User: This site offers aromatic and aliphatic side chains among acidic and polar ones, so a binder must cover greasy surface without stranding charges. The target is a bacterial RNA polymerase sigma-70 region 2 domain-containing protein.

Target sequence: MEQSDEALVQACRAGSQAAWELLVERYQRLVFSIARHTGLDQEQSADVFQRVFTTLVERVDRIEQPASIRSWLITTTRHEAWRLSRQERARRHGAEQEGPLEISQADEAQMPDILIMRLEEQHMVYSAVQALNERCRGLLIMLFYQAEPPPYADIAAALQMSEGSIGPTRARCLKKLRQLLEDGGI

Starting minibinder, 87 residues: MAKALILLLIFLRFAKGKFNFRLRSRVVKTLLEKVAKQYGNDKAVDELDEYLEKHPKPKPATVLRILRKIASGDPDAELEVVEREPE

Predicted complex (target, then binder):
Amino acid sequence: MEQSDEALVQACRAGSQAAWELLVERYQRLVFSIARHTGLDQEQSADVFQRVFTTLVERVDRIEQPASIRSWLITTTRHEAWRLSRQERARRHGAEQEGPLEISQADEAQMPDILIMRLEEQHMVYSAVQALNERCRGLLIMLFYQAEPPPYADIAAALQMSEGSIGPTRARCLKKLRQLLEDGGI
Amino acid sequence: MAKALILLLIFLRFAKGKFNFRLRSRVVKTLLEKVAKQYGNDKAVDELDEYLEKHPKPKPATVLRILRKIASGDPDAELEVVEREPE
Repeated sequence: MEQSDEALVQACRAGSQAAWELLVERYQRLVFSIARHTGLDQEQSADVFQRVFTTLVERVDRIEQPASIRSWLITTTRHEAWRLSRQERARRHGAEQEGPLEISQADEAQMPDILIMRLEEQHMVYSAVQALNERCRGLLIMLFYQAEPPPYADIAAALQMSEGSIGPTRARCLKKLRQLLEDGGI
Repeated sequence: MAKALILLLIFLRFAKGKFNFRLRSRVVKTLLEKVAKQYGNDKAVDELDEYLEKHPKPKPATVLRILRKIASGDPDAELEVVEREPE
């Protein structure tokens, strides 16, 4: 059973460790994706991730619209990732004299809206996969959310199904996913 | 505050788990300073600062031990500490 973002944030305010773990797990992929698309490497992206949630701890009681926590996390991640990206560029260029950072406006105007929409859509698809039954969730994660999909034999063993069933099961699971996305207005 | 302790425990679990991310000493210091400021245990904060200076990749068990020192004087903010992984 997946809690709404609003219910989850309220439980986080109340100090629920389980709620904090679920909130972090729900949004960790989105936060890392935004950081990675600003050009940060894995270590820098982990730094952004940790800073974003530390800021959330500081601000969770003051968030006016808990139901909008996804937007809050996106905005905060963009700012932290942009700040770190700026620091890295200044370091490489030896603090050359740049006028007002004209590229800061251009970078945000060119990248954040369209790219953020794509990353948010990817997050919503991933969230829908997480809401599927255990077999469909496991199958789709192995097929689509790993750098190298395992051979069908390994997938079959892990999910305790026949190798020949994977193709038909994948098709049924994708239909269920499509329905779930349509119900959520994607 | 209790939320800072919860988040730090989550990061410590992630550092040992499937995420394979490095715990950032600066973030750990920030969170622990918030916990220590509430408990007023400046000596434990100094111990943590020294440890983090020498260990850019802090061990979760050592951070947890120092957290217990920081929290030992204020029972209102303590969390249940998971001493073993659930796996």

Reply: The structures and binding effects are all predictions and may be mistaken. Each mutant is compared with the running best, initially the starting minibinder.

User: Binder Phe14, in helix 1, rests against target Val24 and Phe49. Comment on whether F14V favours or disfavours binding.

Reply: It disfavours predicted binding. No reliable pose emerges, but valine is probably too short to replace the ring.

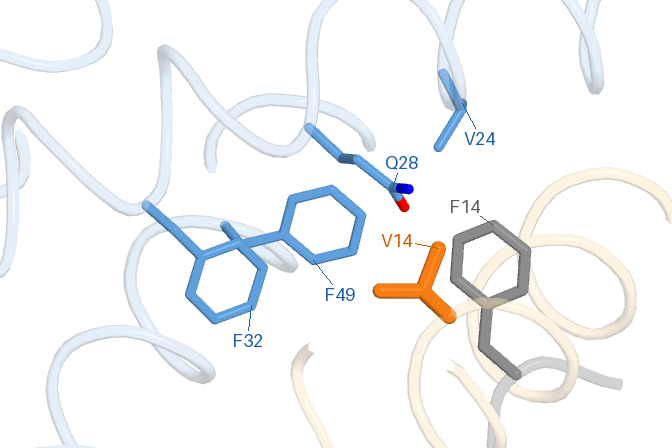
F14V near target Val24, Gln28, Phe32 and Phe49, with the old side chain gray, the new one orange and target residues blue. Here and below, any dashes link polar atoms that lie close in one sampled model; the description keeps to bonds found in a majority of the models.

User: Binder Ile10, on the same helix, touches target Trp20, Glu21 and Val24. Does I10N compromise recognition?

Reply: Yes, predicted recognition is badly compromised. The mutant's placement is uncertain; a polar amide presumably suits this largely greasy patch poorly.

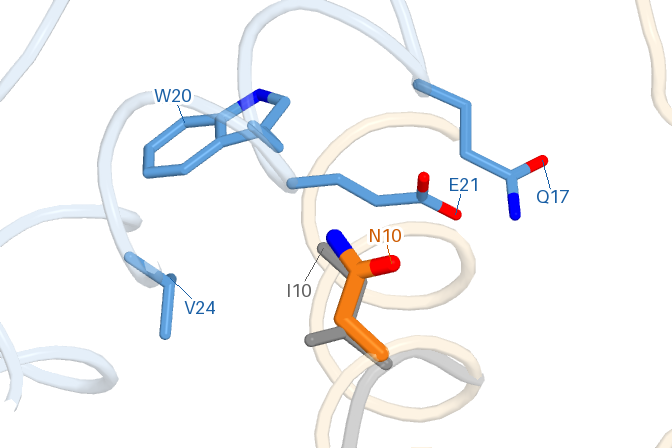
I10N near target Gln17, Trp20, Glu21 and Val24.

User: Binder loop residue Phe21 lies against target Ala46, Phe49 and Gln50. Might the F21D mutant bind more poorly?

Reply: Yes, poorer binding is expected. There is no dependable pose, though aspartate likely trades hydrophobic packing for a charge that is costly to bury.

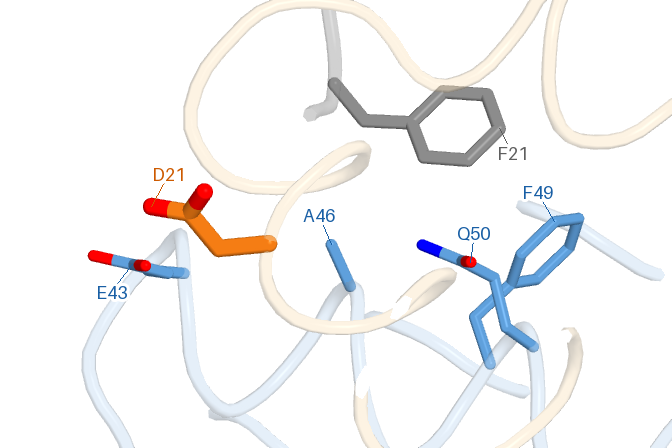
F21D, overlaid on the earlier pose, near target Glu43, Ala46, Phe49 and Gln50.

User: In the binder's loop, Phe19 touches target Gln28, while Arg24 pairs with target Glu43 and contacts Asp47 and Gln50. Binder Leu31, in helix 2, meets target Thr54. Would you keep or drop F19Q, R24D and L31R together?

Reply: Drop them; predicted binding suffers greatly, with no convincing pose. Aspartate may repel the target's acids, but no single edit can be blamed.

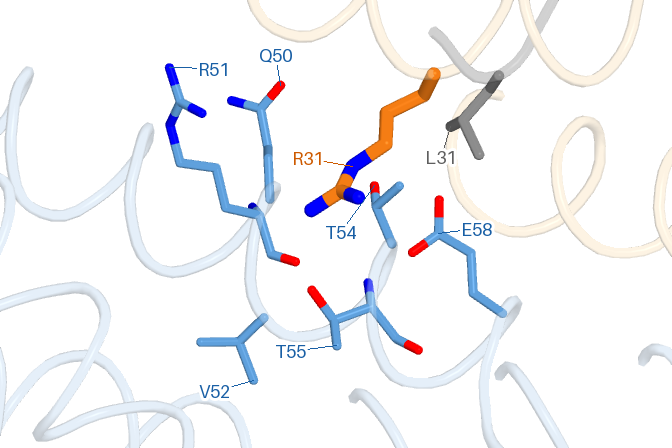
L31R, overlaid on the earlier pose, near target Gln50, Arg51, Thr54 and Glu58.

User: Binder Lys3, in helix 1, hydrogen-bonds to the target's Arg13 backbone, touches its Trp20 and Val60, and pairs with its Asp61. Binder Ile10 covers target Trp20, Glu21 and Val24; binder Glu80 has no stable contact. Could K3Y, I10Y and E80T boost affinity?

Reply: No, they likely reduce it sharply. The complex cannot be modelled reliably. Lost charge pairing or crowding could contribute, but the edits are not separated.

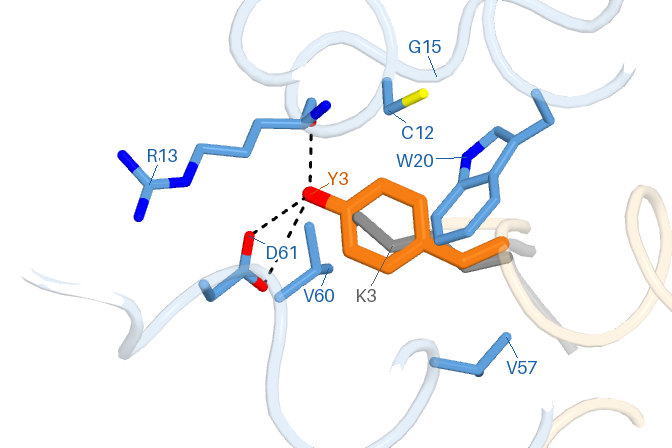
K3Y near target Arg13, Trp20, Val60 and Asp61.

User: Binder Lys3 has those same partners, while Leu9 in helix 1 and Ala44 in helix 3 have no lasting target contact. Comment on the combination K3R, L9K and A44V.

Reply: It strongly favours predicted binding and becomes the running best. Binder Arg3 retains lysine's contacts and adds target Val57; the other two positions stay unengaged. Arginine's longer reach may help, though the gain belongs to the trio.

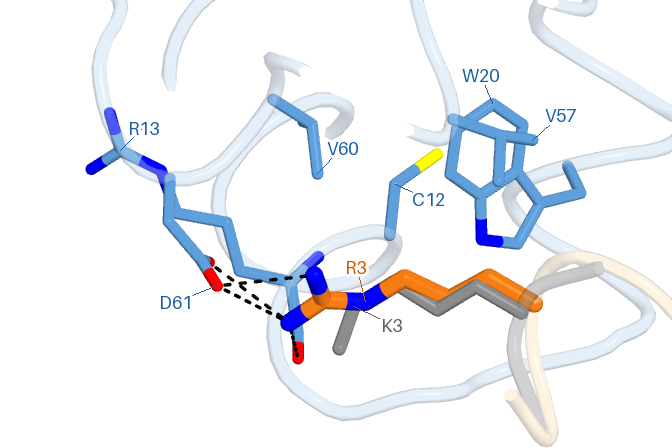
K3R near target Arg13, Trp20, Val57, Val60 and Asp61.

User: Binder Met1, at the chain's tip, makes no steady target contact. Does M1P compromise recognition?

Reply: Yes, predicted recognition is compromised. Proline makes no steady contact either, so the interface offers no explanation.

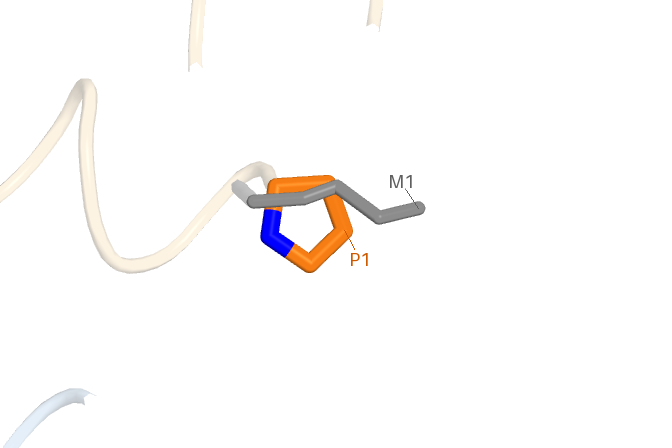
M1P, with no target residue close enough to draw.

User: Binder Phe14 now touches target Val24, Gln28 and Phe49. Might F14V bind more poorly in this background?

Reply: Yes, much poorer binding is expected. Of those partners, valine reaches only Phe49, and binder Lys57 loses a salt bridge to target Glu43. Added contacts from binder Arg13 and Phe19 apparently cannot replace the ring.

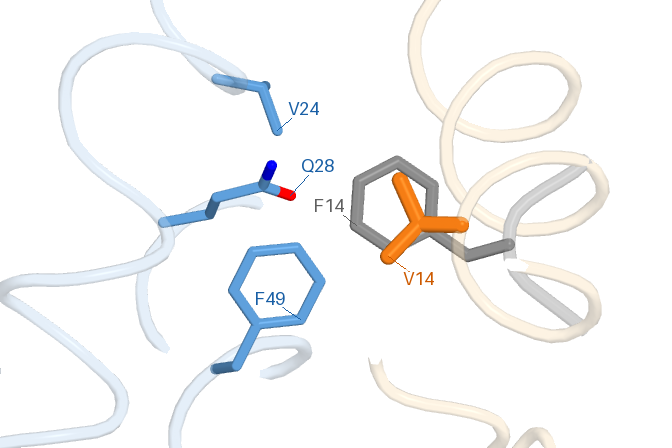
F14V near target Val24, Gln28 and Phe49.

User: Binder Phe21 sits against target Phe32, Ala46, Phe49 and Gln50. Binder Ala4, in helix 1, grazes target Val57, and binder Leu23, in the loop, grazes target Gln50. Would you keep or drop A4V, F21K and L23M?

Reply: Drop them; modelled binding suffers severely and the pose is unresolved. Charge at position 21 is a plausible cause, echoing F21D, but the other edits could contribute.

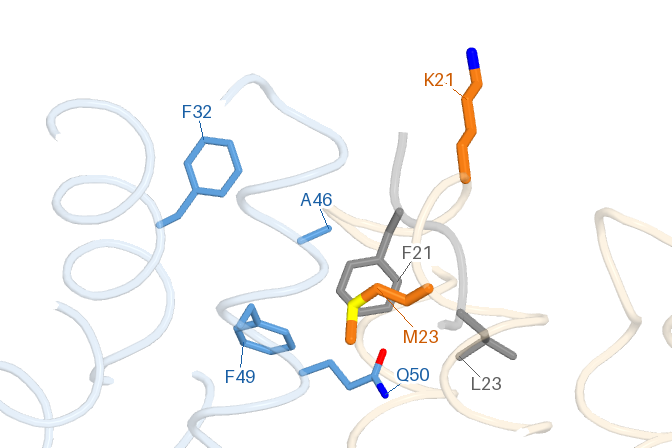
F21K and L23M near target Phe32, Ala46, Phe49 and Gln50.

User: Could F14Q, replacing the binder ring that meets target Val24, Gln28 and Phe49, boost affinity?

Reply: No, it likely reduces it greatly. Glutamine hydrogen-bonds to target Gln28 but gives up the packing. Binder Phe21 also loses target Phe32, and binder Arg24 its bridge to target Glu43. One hydrogen bond seems poor compensation for hydrophobic cover.

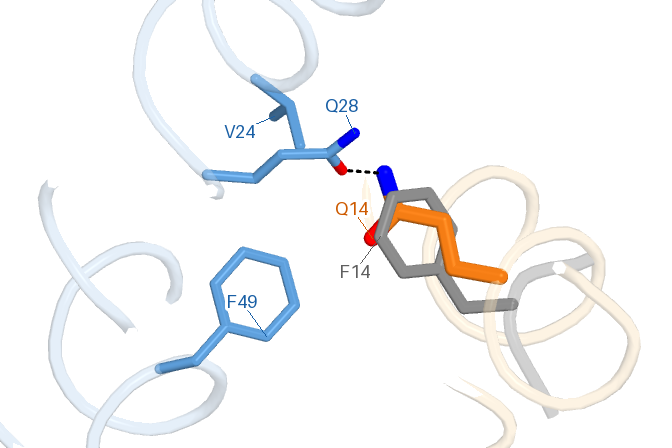
F14Q near target Val24, Gln28 and Phe49.

User: Binder Arg3 engages target Arg13, Trp20, Val57, Val60 and Asp61. Comment on whether R3W favours or disfavours binding.

Reply: It heavily disfavours predicted binding. Tryptophan touches only target Val57 and Glu58, forfeiting the salt bridge and backbone hydrogen bond, and binder Arg24 and Leu31 lose contacts too. This spot probably needs a flexible cation.

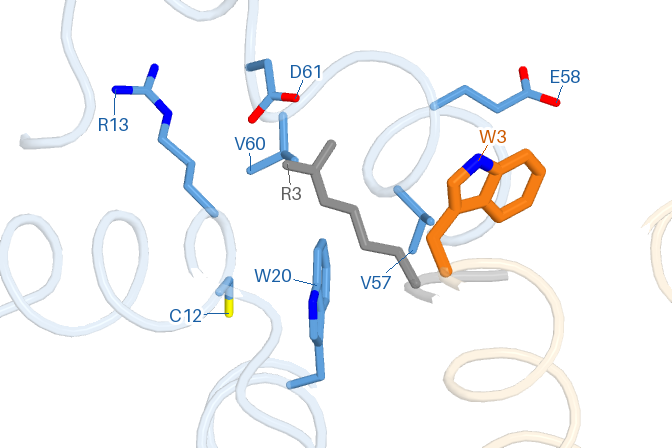
R3W near target Arg13, Trp20, Val57, Glu58, Val60 and Asp61.

User: Binder loop residue Lys18 only brushes target Gln28. Does K18N compromise recognition?

Reply: No, predicted recognition improves, and this mutant becomes the running best. Asparagine has no persistent target contact, so contacts do not explain the gain; it may suit the loop's shape.

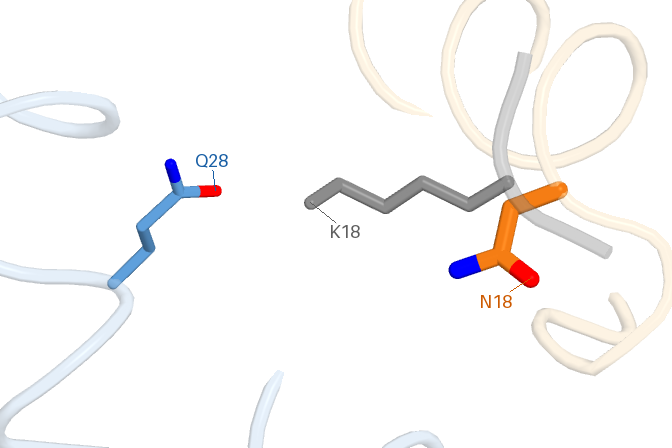
K18N near target Gln28.

User: Binder Phe11, in helix 1, nestles against target Phe49, Gln50 and Phe53. Binder Phe21 covers target Phe32, Ala46, Phe49 and Gln50, which binder Leu23 skims. Might F11W, F21Y and L23F together bind more poorly?

Reply: Yes, far poorer binding is expected, without a trustworthy pose. Three larger side chains may overcrowd the region, though their separate effects are unknown.

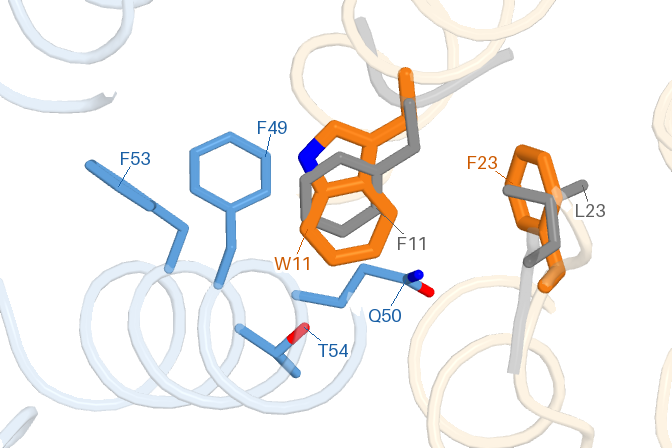
F11W and L23F near target Phe49, Gln50, Phe53 and Thr54.

User: With Asn18 in place, binder Phe14 still contacts target Val24, Gln28 and Phe49. Would you keep or drop F14V here?

Reply: Drop it; predicted binding suffers greatly. Valine holds no steady contact, and binder Thr30 and Leu31 lose target Thr54. Hydrophobicity without reach seems insufficient.

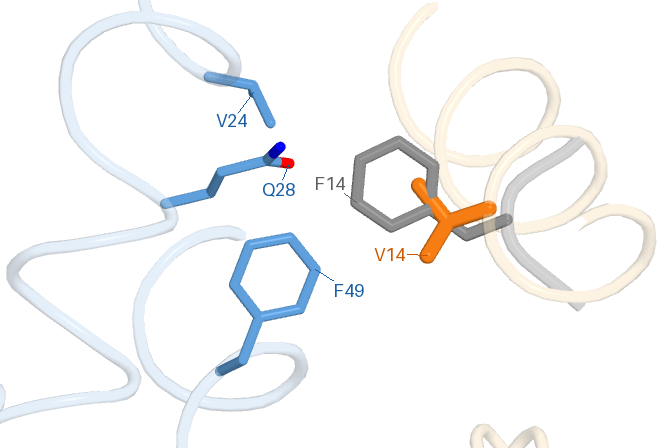
F14V beside target Val24, Gln28 and Phe49.

User: Binder Arg24 now packs and forms a salt bridge with target Asp47, while its backbone hydrogen-bonds to target Gln50. Could R24N boost affinity?

Reply: Yes, it likely does, giving a new running best. Asparagine hydrogen-bonds to and touches target Asp47, preserving the backbone bond. Binder Lys57 gains a salt bridge to that aspartate, while binder Thr30 loses target Thr54. The smaller, neutral amide may make room for the lysine.

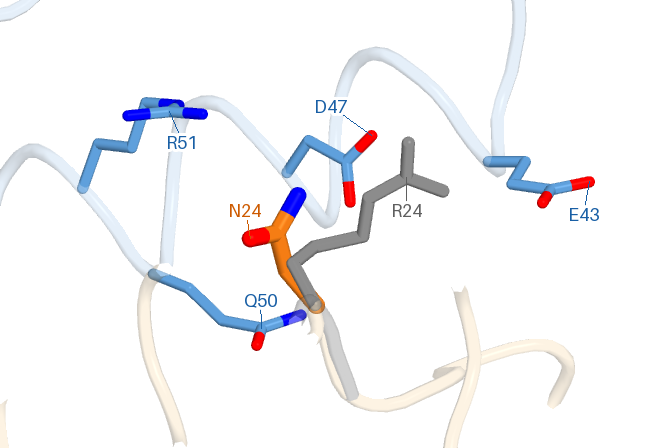
R24N near target Glu43, Asp47, Gln50 and Arg51.

User: Which design is best overall, and what does this target want?

Reply: The design carrying K3R, L9K, K18N, R24N and A44V is predicted to bind far better than the start, with a confidently modelled interface.

Its sequence: MARALILLKIFLRFAKGNFNFRLNSRVVKTLLEKVAKQYGNDKVVDELDEYLEKHPKPKPATVLRILRKIASGDPDAELEVVEREPE

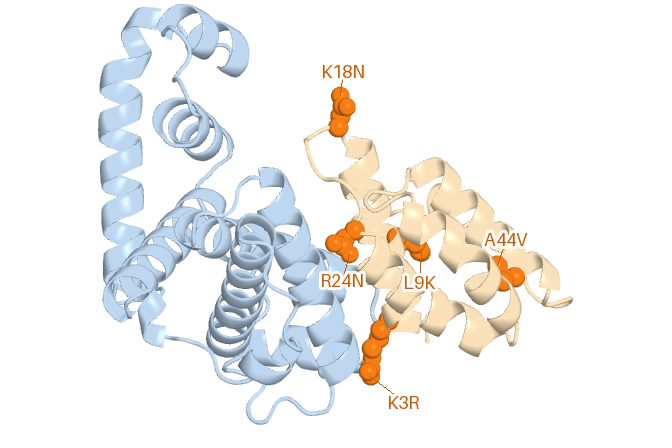
The final complex, with the target pale blue, the binder pale orange and side chains differing from the start as orange spheres.

The predictions favour a hydrophobic binder face: Ile10 over target Trp20 and Val24, and Phe11, Phe14 and Phe21 around target Phe49. Binder Ile6 and Leu7 extend this face, though neither is tested.

Around it, they favour a long cation at binder position 3 for target Asp61, and asparagine at 18 and 24, the latter meeting target Asp47. Binder Arg22, Lys34 and Lys57 also pair with target acids in the model.

They argue against shrinking Phe14, placing polar or charged groups at 10, 14 or 21, and putting tryptophan at 3 or proline at 1. Enlarging several side chains around target Phe49 and Gln50 at once also looks unfavourable.